Mutating a minibinder against a DUF2007 domain-containing protein

The target was a DUF2007 domain-containing protein from a Deltaproteobacteria bacterium.

Target sequence: MKRVTVLDNRFEADVFSDALSKEGIPHLVRSFEDTAYDGIYVSQKGWGEILVYEEHFERAKEIIEEARRGFD

Starting binder sequence: NALIELYKRIFMRSSSKEMKKLGVKDRKRLRREARRQVRKAVSKLSEDASARKIRRIFFKAFRKMERIIRRAAAQ

Computed backbone of the complex, before any changes:
């Protein structure tokens, strides 16, 4: 599986996972908070990441980029 | 607006998960605060608001709520 995005928080994770699920793309959301001490995050890795299989990588990346756009 | 209702639901769910290590009294207080943040976000949106504006408003609201939760967890 390949990392398609890093995540700043749980809300991003849930929004992007919903978007990928609606497009039928299998994915894994991995949170780095499970490997940190209570209330402490590894800042250089962020909150977490989304992984997809290589066959879905380009489409998943487009879906997530579109979900990030439009904050104008 | 269906997208607004989706993001309200996701906001409350994501906020609740961030509160899981807090005590009962703090979780109750912060759930009320999360509902206030949702109401404030929705008040900034019309029924015909674009998907882009809806995402922007809710992403900003969640960053504020996350900071509030983290402050409570640190004390």

Nothing here rests on a binding experiment; every structure and outcome is a prediction.

The first mutant changed the binder by Tyr7His, Arg13Leu and Phe62His. Tyr7 had rested on target Phe11 and Val15, Arg13 had grazed target Asp14, and Phe62 had lain against target Asn9 and Phe11. The result was a large predicted loss, with no reliable placement on the target. Polar histidines may have covered the hydrophobic patch poorly, though no mutation could be blamed individually.

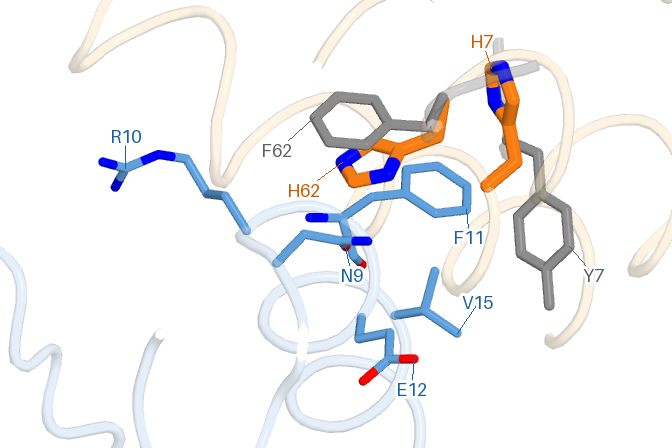
Phe62His and Tyr7His are overlaid on the earlier pose near target Asn9, Phe11 and Val15, with old side chains gray, new ones orange and target residues blue. In every panel, a dashed line is a polar contact in that particular model; the text counts only contacts that most of the models share.

Arg56Tyr and Phe59Gly altered the binder's third helix, where Arg56 had no steady partner and Phe59 had pressed against target Phe11 and Glu12. A predicted gain made this the parent sequence, the best design so far and the basis for further mutations. Tyr56 formed a backbone-to-backbone hydrogen bond with target Gly70, and Gly59 lightly touched target Phe11 and Phe71. Removing a bulky ring perhaps let the helix settle closer, but the two effects were not separated.

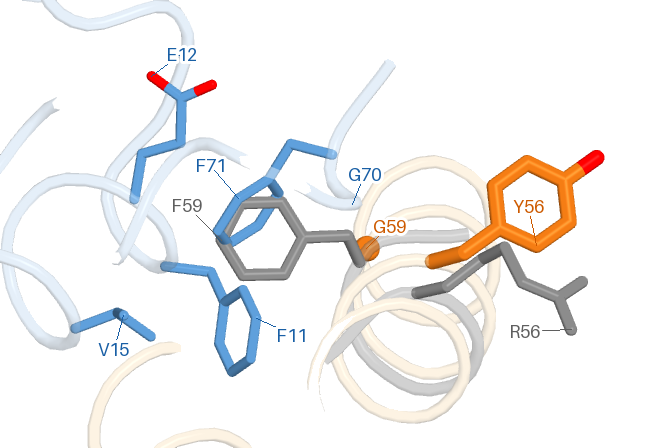
Phe59Gly and Arg56Tyr are shown with target Phe11, Glu12, Gly70 and Phe71.

Glu66Met replaced a binder glutamate that had only brushed target Asn9. It brought a large predicted loss, and the complex could not be modelled with confidence. So faint an original contact did not explain the result.

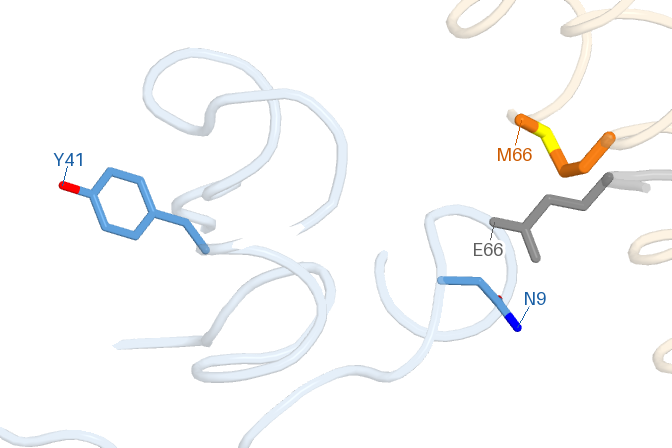
Glu66Met is shown with target Asn9 and Tyr41.

Glu66Met was then combined with Leu6Tyr and Arg31Lys. Binder Glu66 had skimmed target Asn9, Leu6 had leaned on target Asp18, and Arg31, in the second helix, had no regular contact. The predicted loss was again large, leaving the binding position uncertain. Since Glu66Met had done this alone, the mutant said little about the other two mutations.

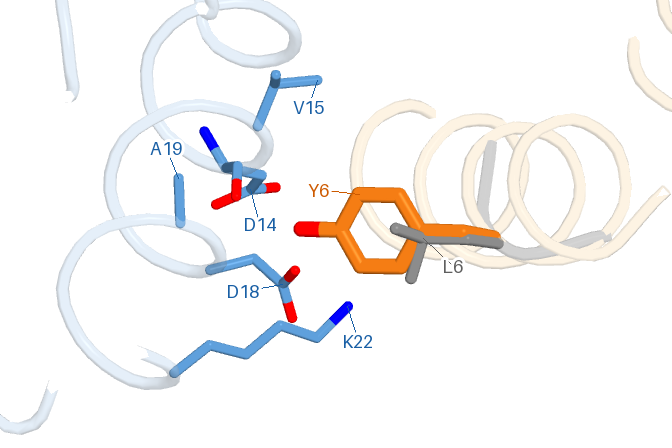
Leu6Tyr is overlaid on the earlier pose near target Val15, Asp18 and Lys22.

The next mutant carried Lys17Arg, Phe62Ser and Arg63Glu. Lys17 had met target Arg10 and formed a salt bridge with target Asp14, Phe62 had covered target Asn9 and Phe11, and Arg63 had just reached target Asn9 and Phe71. Together they gave a predicted gain and entered the parent sequence. Arg17 kept the bridge, Ser62 sat against target Phe11, and Glu63 grazed target Asn9.

The binder also shifted. Its Arg13 now paired with target Asp18, and its Arg55 lay along target Arg68, hydrogen bonding to that residue's backbone. Binder Ser14 and Glu18 stopped packing against target Arg10, and Glu18 moved away from the like charge of target Glu33. Better charge matching in the new pose plausibly accounted for the gain.

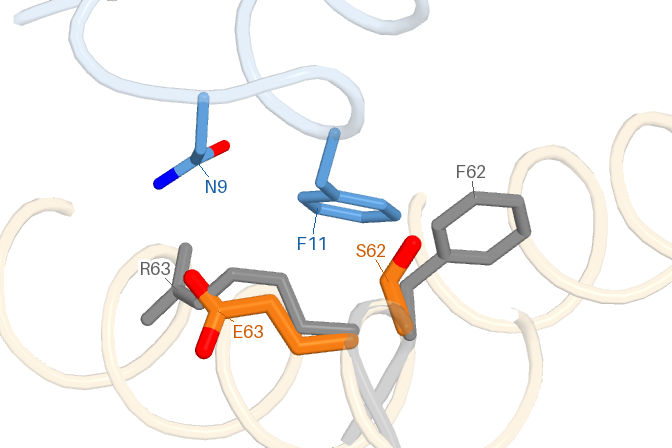
Phe62Ser and Arg63Glu are shown by target Asn9 and Phe11, with the old binder overlaid on the new pose.

Tyr7Ala removed a ring in the binder's first helix that had spanned target Phe11 and Val15. A large predicted loss followed. Ala7 reached only Phe11 of that pair, and binder Ile10 left target Asp18, although binder Glu66 gained a hydrogen bond to target Trp47. A methyl group was probably too small to cover the hydrophobic patch.

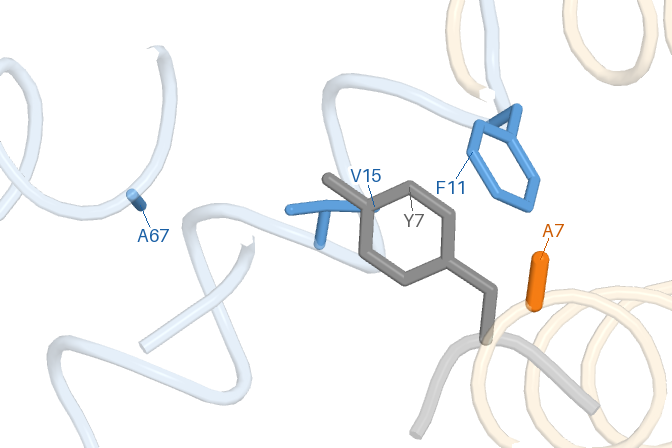
Tyr7Ala is shown with target Phe11, Val15 and Ala67.

Arg17Asn replaced the binder arginine bridging to target Asp14. The prediction was essentially unchanged, and the parent sequence stayed. Asn17 had no lasting contact, and binder Ile10 came off target Phe11. The bridge seemed dispensable, perhaps because binder Ser14 also bonded to that aspartate.

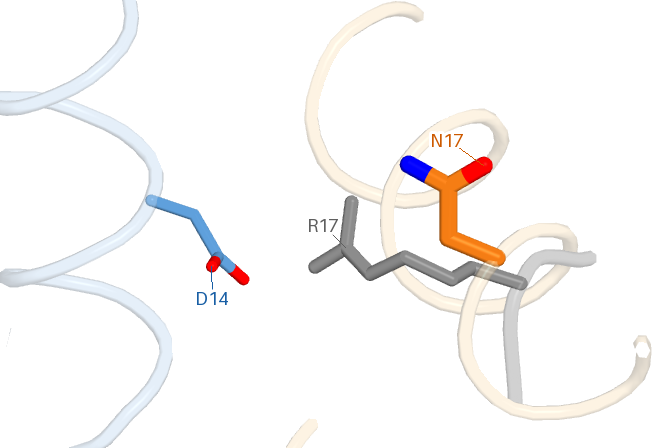
Arg17Asn is shown with target Asp14.

Glu63Lys reversed the charge of a binder residue lightly touching target Asn9. This caused a large predicted loss, and no dependable pose emerged. The contacts offered no explanation. Extra positive charge may have been unfavorable in the shifted pose, though the earlier pose had accommodated arginine here.

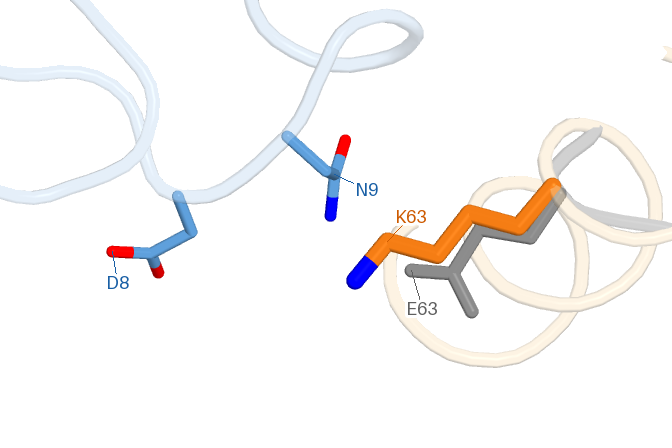
Glu63Lys is overlaid on the earlier pose near target Asp8 and Asn9.

Leu6Tyr was next made alone, at a binder leucine that now only skimmed target Asp18 and Lys22. It produced a predicted gain and was carried forward. Tyr6 hydrogen bonded to target Asp18 and packed against both that residue and target Phe71. Tyrosine likely suited this mixed surface because it offered a ring for packing and a hydroxyl for the carboxylate.

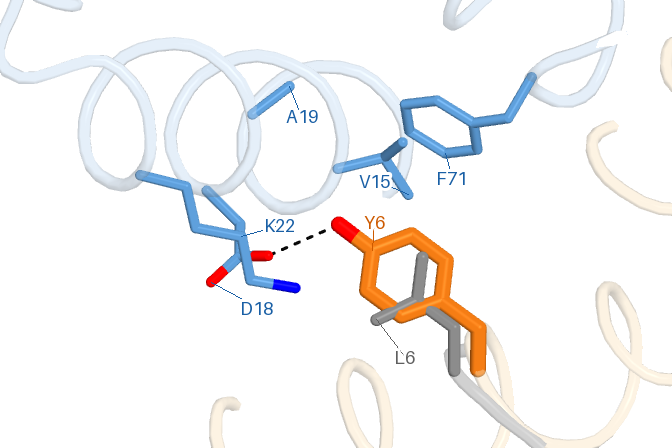
Leu6Tyr is shown with target Asp18, Lys22 and Phe71.

Tyr6Val, Ile10Val and Arg17Gln all fell in the binder's first helix. Tyr6 had engaged target Asp18 and Phe71, Ile10 had nestled among target Phe11, Asp14, Val15 and Asp18, and Arg17 had paired with target Asp14. The mutant suffered a large predicted loss and could not be placed reliably. Since losing the Arg17 bridge had been tolerated, the two shorter valines were the likelier causes.

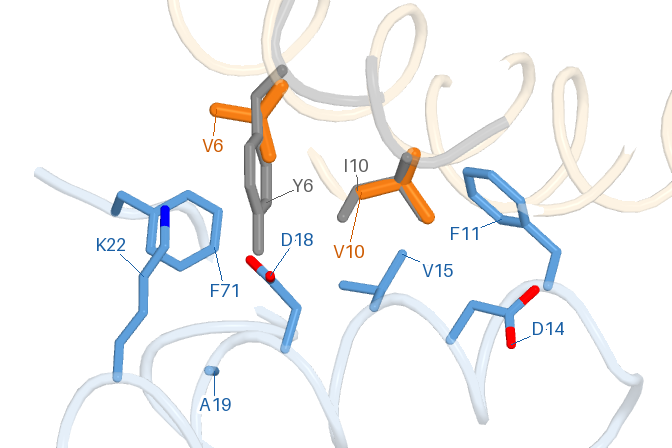
Ile10Val and Tyr6Val are shown with target Phe11, Asp14, Val15, Asp18 and Phe71.

Another mutant joined Tyr6Trp, Ala51Asp and Gly59Gln. Tyr6 had contacted target Asp18 and Phe71, Ala51 had brushed target Arg68, Arg69 and Gly70, and Gly59 had grazed target Asn9 and Phe11. The outcome was a large predicted loss. Trp6 nevertheless kept the hydrogen bond to target Asp18 and lay against target Val15, Ala19 and Phe71, while Asp51 and Gln59 made only slight contacts. Among other changes, binder Arg55 lost a salt bridge to target Glu12, binder Leu3 left target Gly70, and binder Arg9 approached the like charge of target Lys22. Those indirect effects may have outweighed the tryptophan's packing.

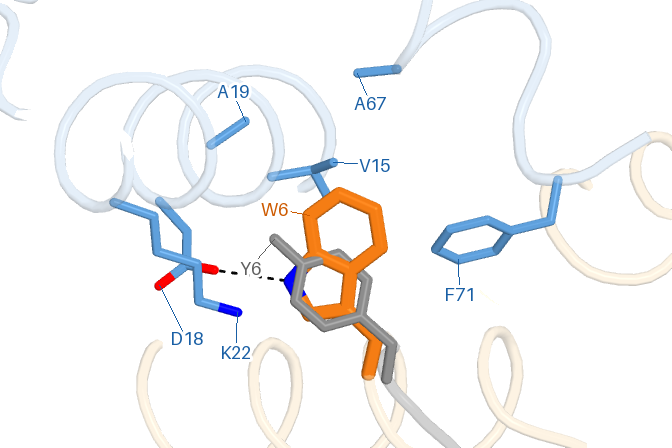
Tyr6Trp is shown with target Val15, Asp18, Ala19 and Phe71.

Glu18Leu took away a binder glutamate that had formed a salt bridge with target Arg10. Neither a gain nor a loss was predicted, and the mutation was not kept. Leu18 found no steady partner, and binder Arg17 lost its bridge. Binder Arg70 drew near the like charge of target Arg10, but new packing of binder Arg55 on target Glu12 and binder Ser62 on target Phe11 may have compensated.

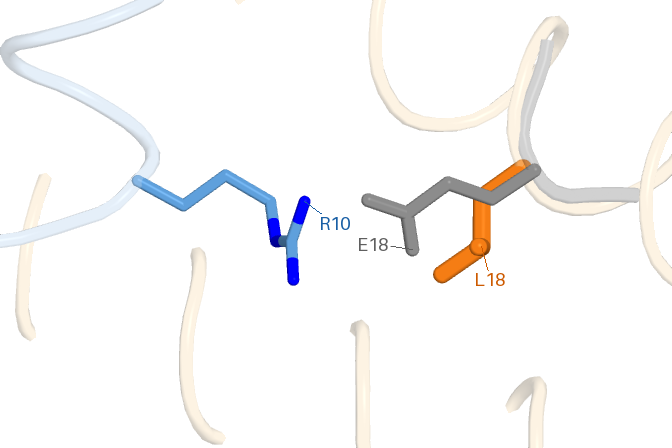
Glu18Leu is shown with target Arg10.

Glu66Met was then made in the current parent sequence, where Glu66 packed and paired with target Arg10 but also sat near the negative charge of target Glu33. A predicted gain resulted, and the mutation was retained. Met66 still lay against target Arg10, while binder Arg17 lost its bridge to target Asp14. Methionine probably preserved the packing while relieving repulsion. The same mutation had given a large predicted loss before the binder shifted, so its effect apparently depended on its surroundings.

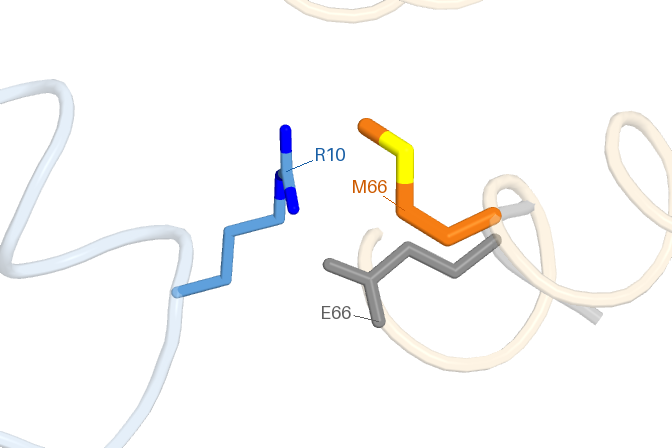
Glu66Met is shown with target Arg10.

Gly59Asn added a side chain where the binder had only just touched target Asn9 and Phe11. The predicted loss was large, with no trustworthy pose. Crowding was a possible cause, consistent with the mutant containing Gln59, although phenylalanine had fitted here in the starting pose.

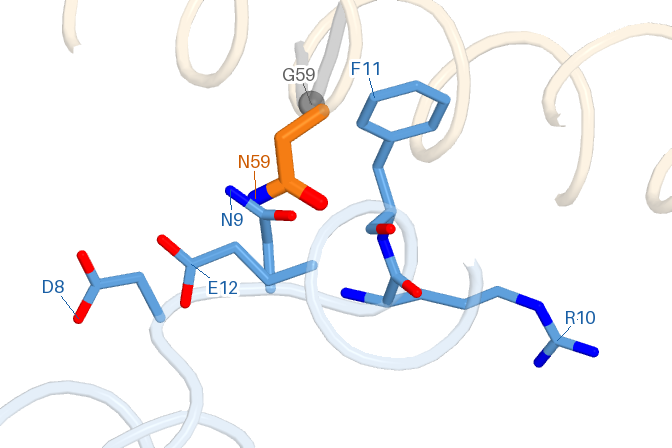
Gly59Asn is overlaid on the earlier pose near target Asn9, Phe11 and Glu12.

Ile10Asn, Glu18Tyr and Ala51Gly came together. Binder Ile10 had sat among target Phe11, Asp14, Val15 and Asp18, Glu18 had bridged to target Arg10, and Ala51 had skirted target Arg68, Arg69 and Gly70. They led to a large predicted loss and an unresolved binding position. A polar amide in place of the central isoleucine was a reasonable suspect, but it was never tested alone.

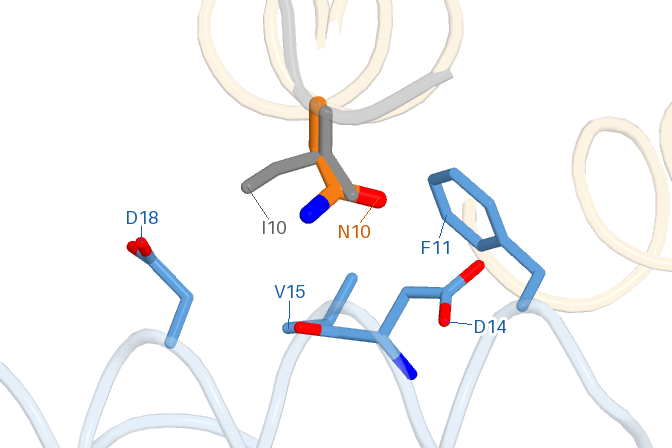
Ile10Asn is overlaid on the earlier pose among target Phe11, Asp14, Val15 and Asp18.

Arg13Gln and Arg70Glu replaced two binder arginines, the first salt bridged to target Asp18 and the second without a stable contact. This pair gave a predicted loss. Neither new residue engaged the target steadily, which suggested that the missing bridge was responsible.

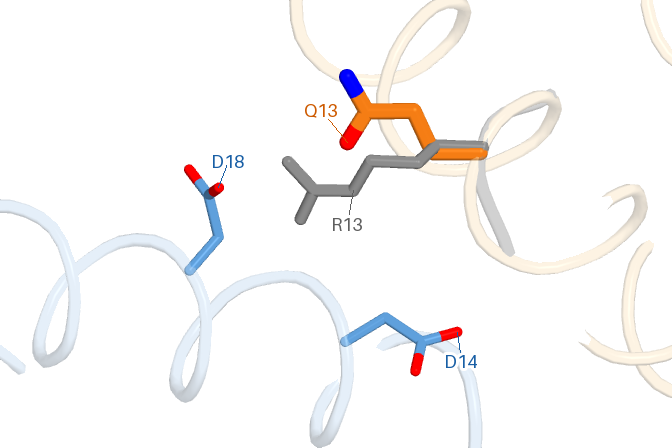
Arg13Gln is shown with target Asp14 and Asp18.

Tyr6Leu restored the binder's starting residue where tyrosine had packed against and hydrogen bonded to target Asp18. A loss was predicted. Leu6 merely brushed target Asp18, Lys22 and Asp72, supporting the inference that tyrosine's reach and hydroxyl were useful here.

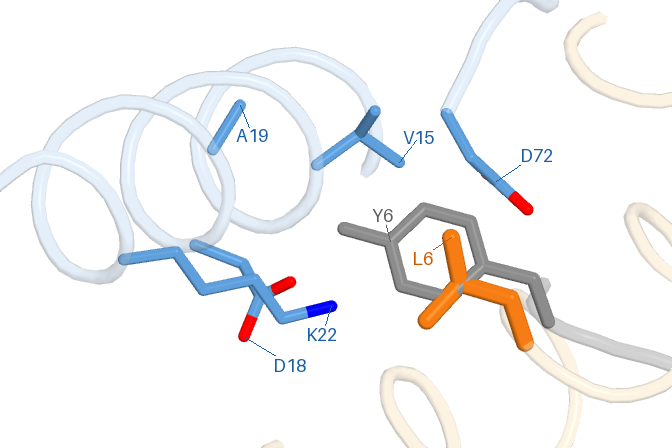
Tyr6Leu is shown with target Asp18, Lys22 and Asp72.

Arg27Glu reversed a charge in the binder's second helix, at a residue with no persistent target contact. It left the prediction about level and was not adopted. Glu27 also had no partner, and probably lay too far away to matter.

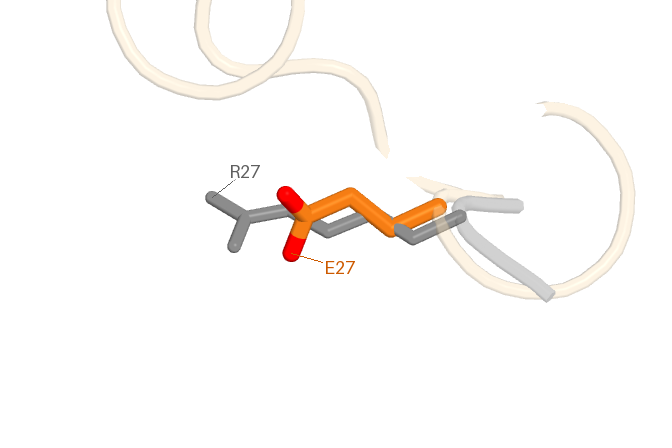
Arg27Glu is shown with no target residue near enough to draw.

Arg13Gln was also made alone, replacing the binder arginine paired with target Asp18. It yielded a predicted loss. Gln13 only grazed that aspartate, and a neutral amide presumably could not stand in for the charge pair. This mutation could therefore account for the earlier loss alongside Arg70Glu.

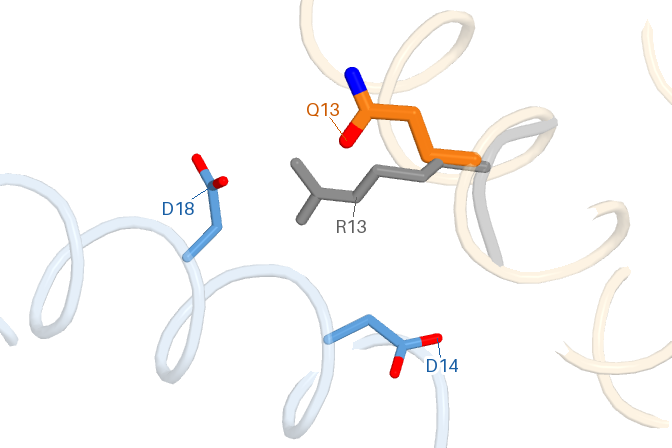
The single mutation Arg13Gln is shown with target Asp14 and Asp18.

The best design carried Leu6Tyr, Lys17Arg, Arg56Tyr, Phe59Gly, Phe62Ser, Arg63Glu and Glu66Met. It showed a large predicted gain over the start, with a confidently modelled interface.

Final binder sequence: NALIEYYKRIFMRSSSREMKKLGVKDRKRLRREARRQVRKAVSKLSEDASARKIRYIFGKASEKMMRIIRRAAAQ

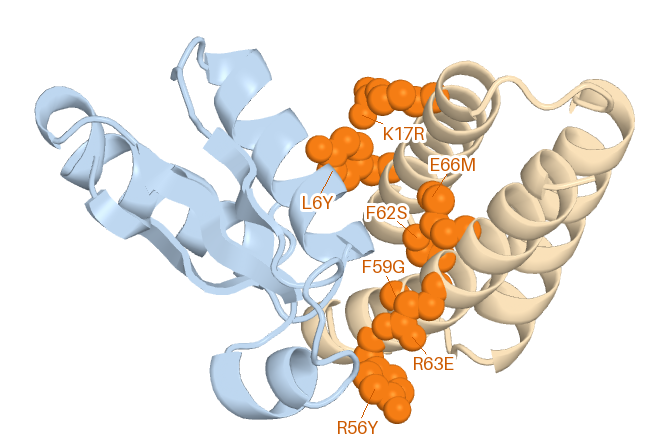
The final complex is shown with the target pale blue, the binder pale orange and side chains that differ from the start as orange spheres.

Overall, the predictions favored hydrophobic cover for target Phe11 and Val15, supplied by binder Tyr7 and Ile10, with binder Phe58 and Ser62 also meeting the Phe11 ring. Beside that patch they favored polar partners for the target's aspartates: tyrosine at binder position 6 and arginine at 13 for Asp18, while the unmutated binder Ser14 bonded to Asp14. Binder Arg55, also unmutated, linked target Glu12, Phe16 and Arg68. In the final pose, the preferred binder residues included glycine at 59, glutamate over lysine at 63, and a neutral methionine at 66 against target Arg10.

The predictions argued against shrinking binder Tyr7, returning to leucine at 6, neutralizing Arg13 or putting an amide side chain at 59. Smaller or polar residues at binder position 10 also looked unfavorable, though only in combined mutants. The salt bridges from binder positions 17 and 18 could be given up, and the charge at 27 reversed, with little predicted effect.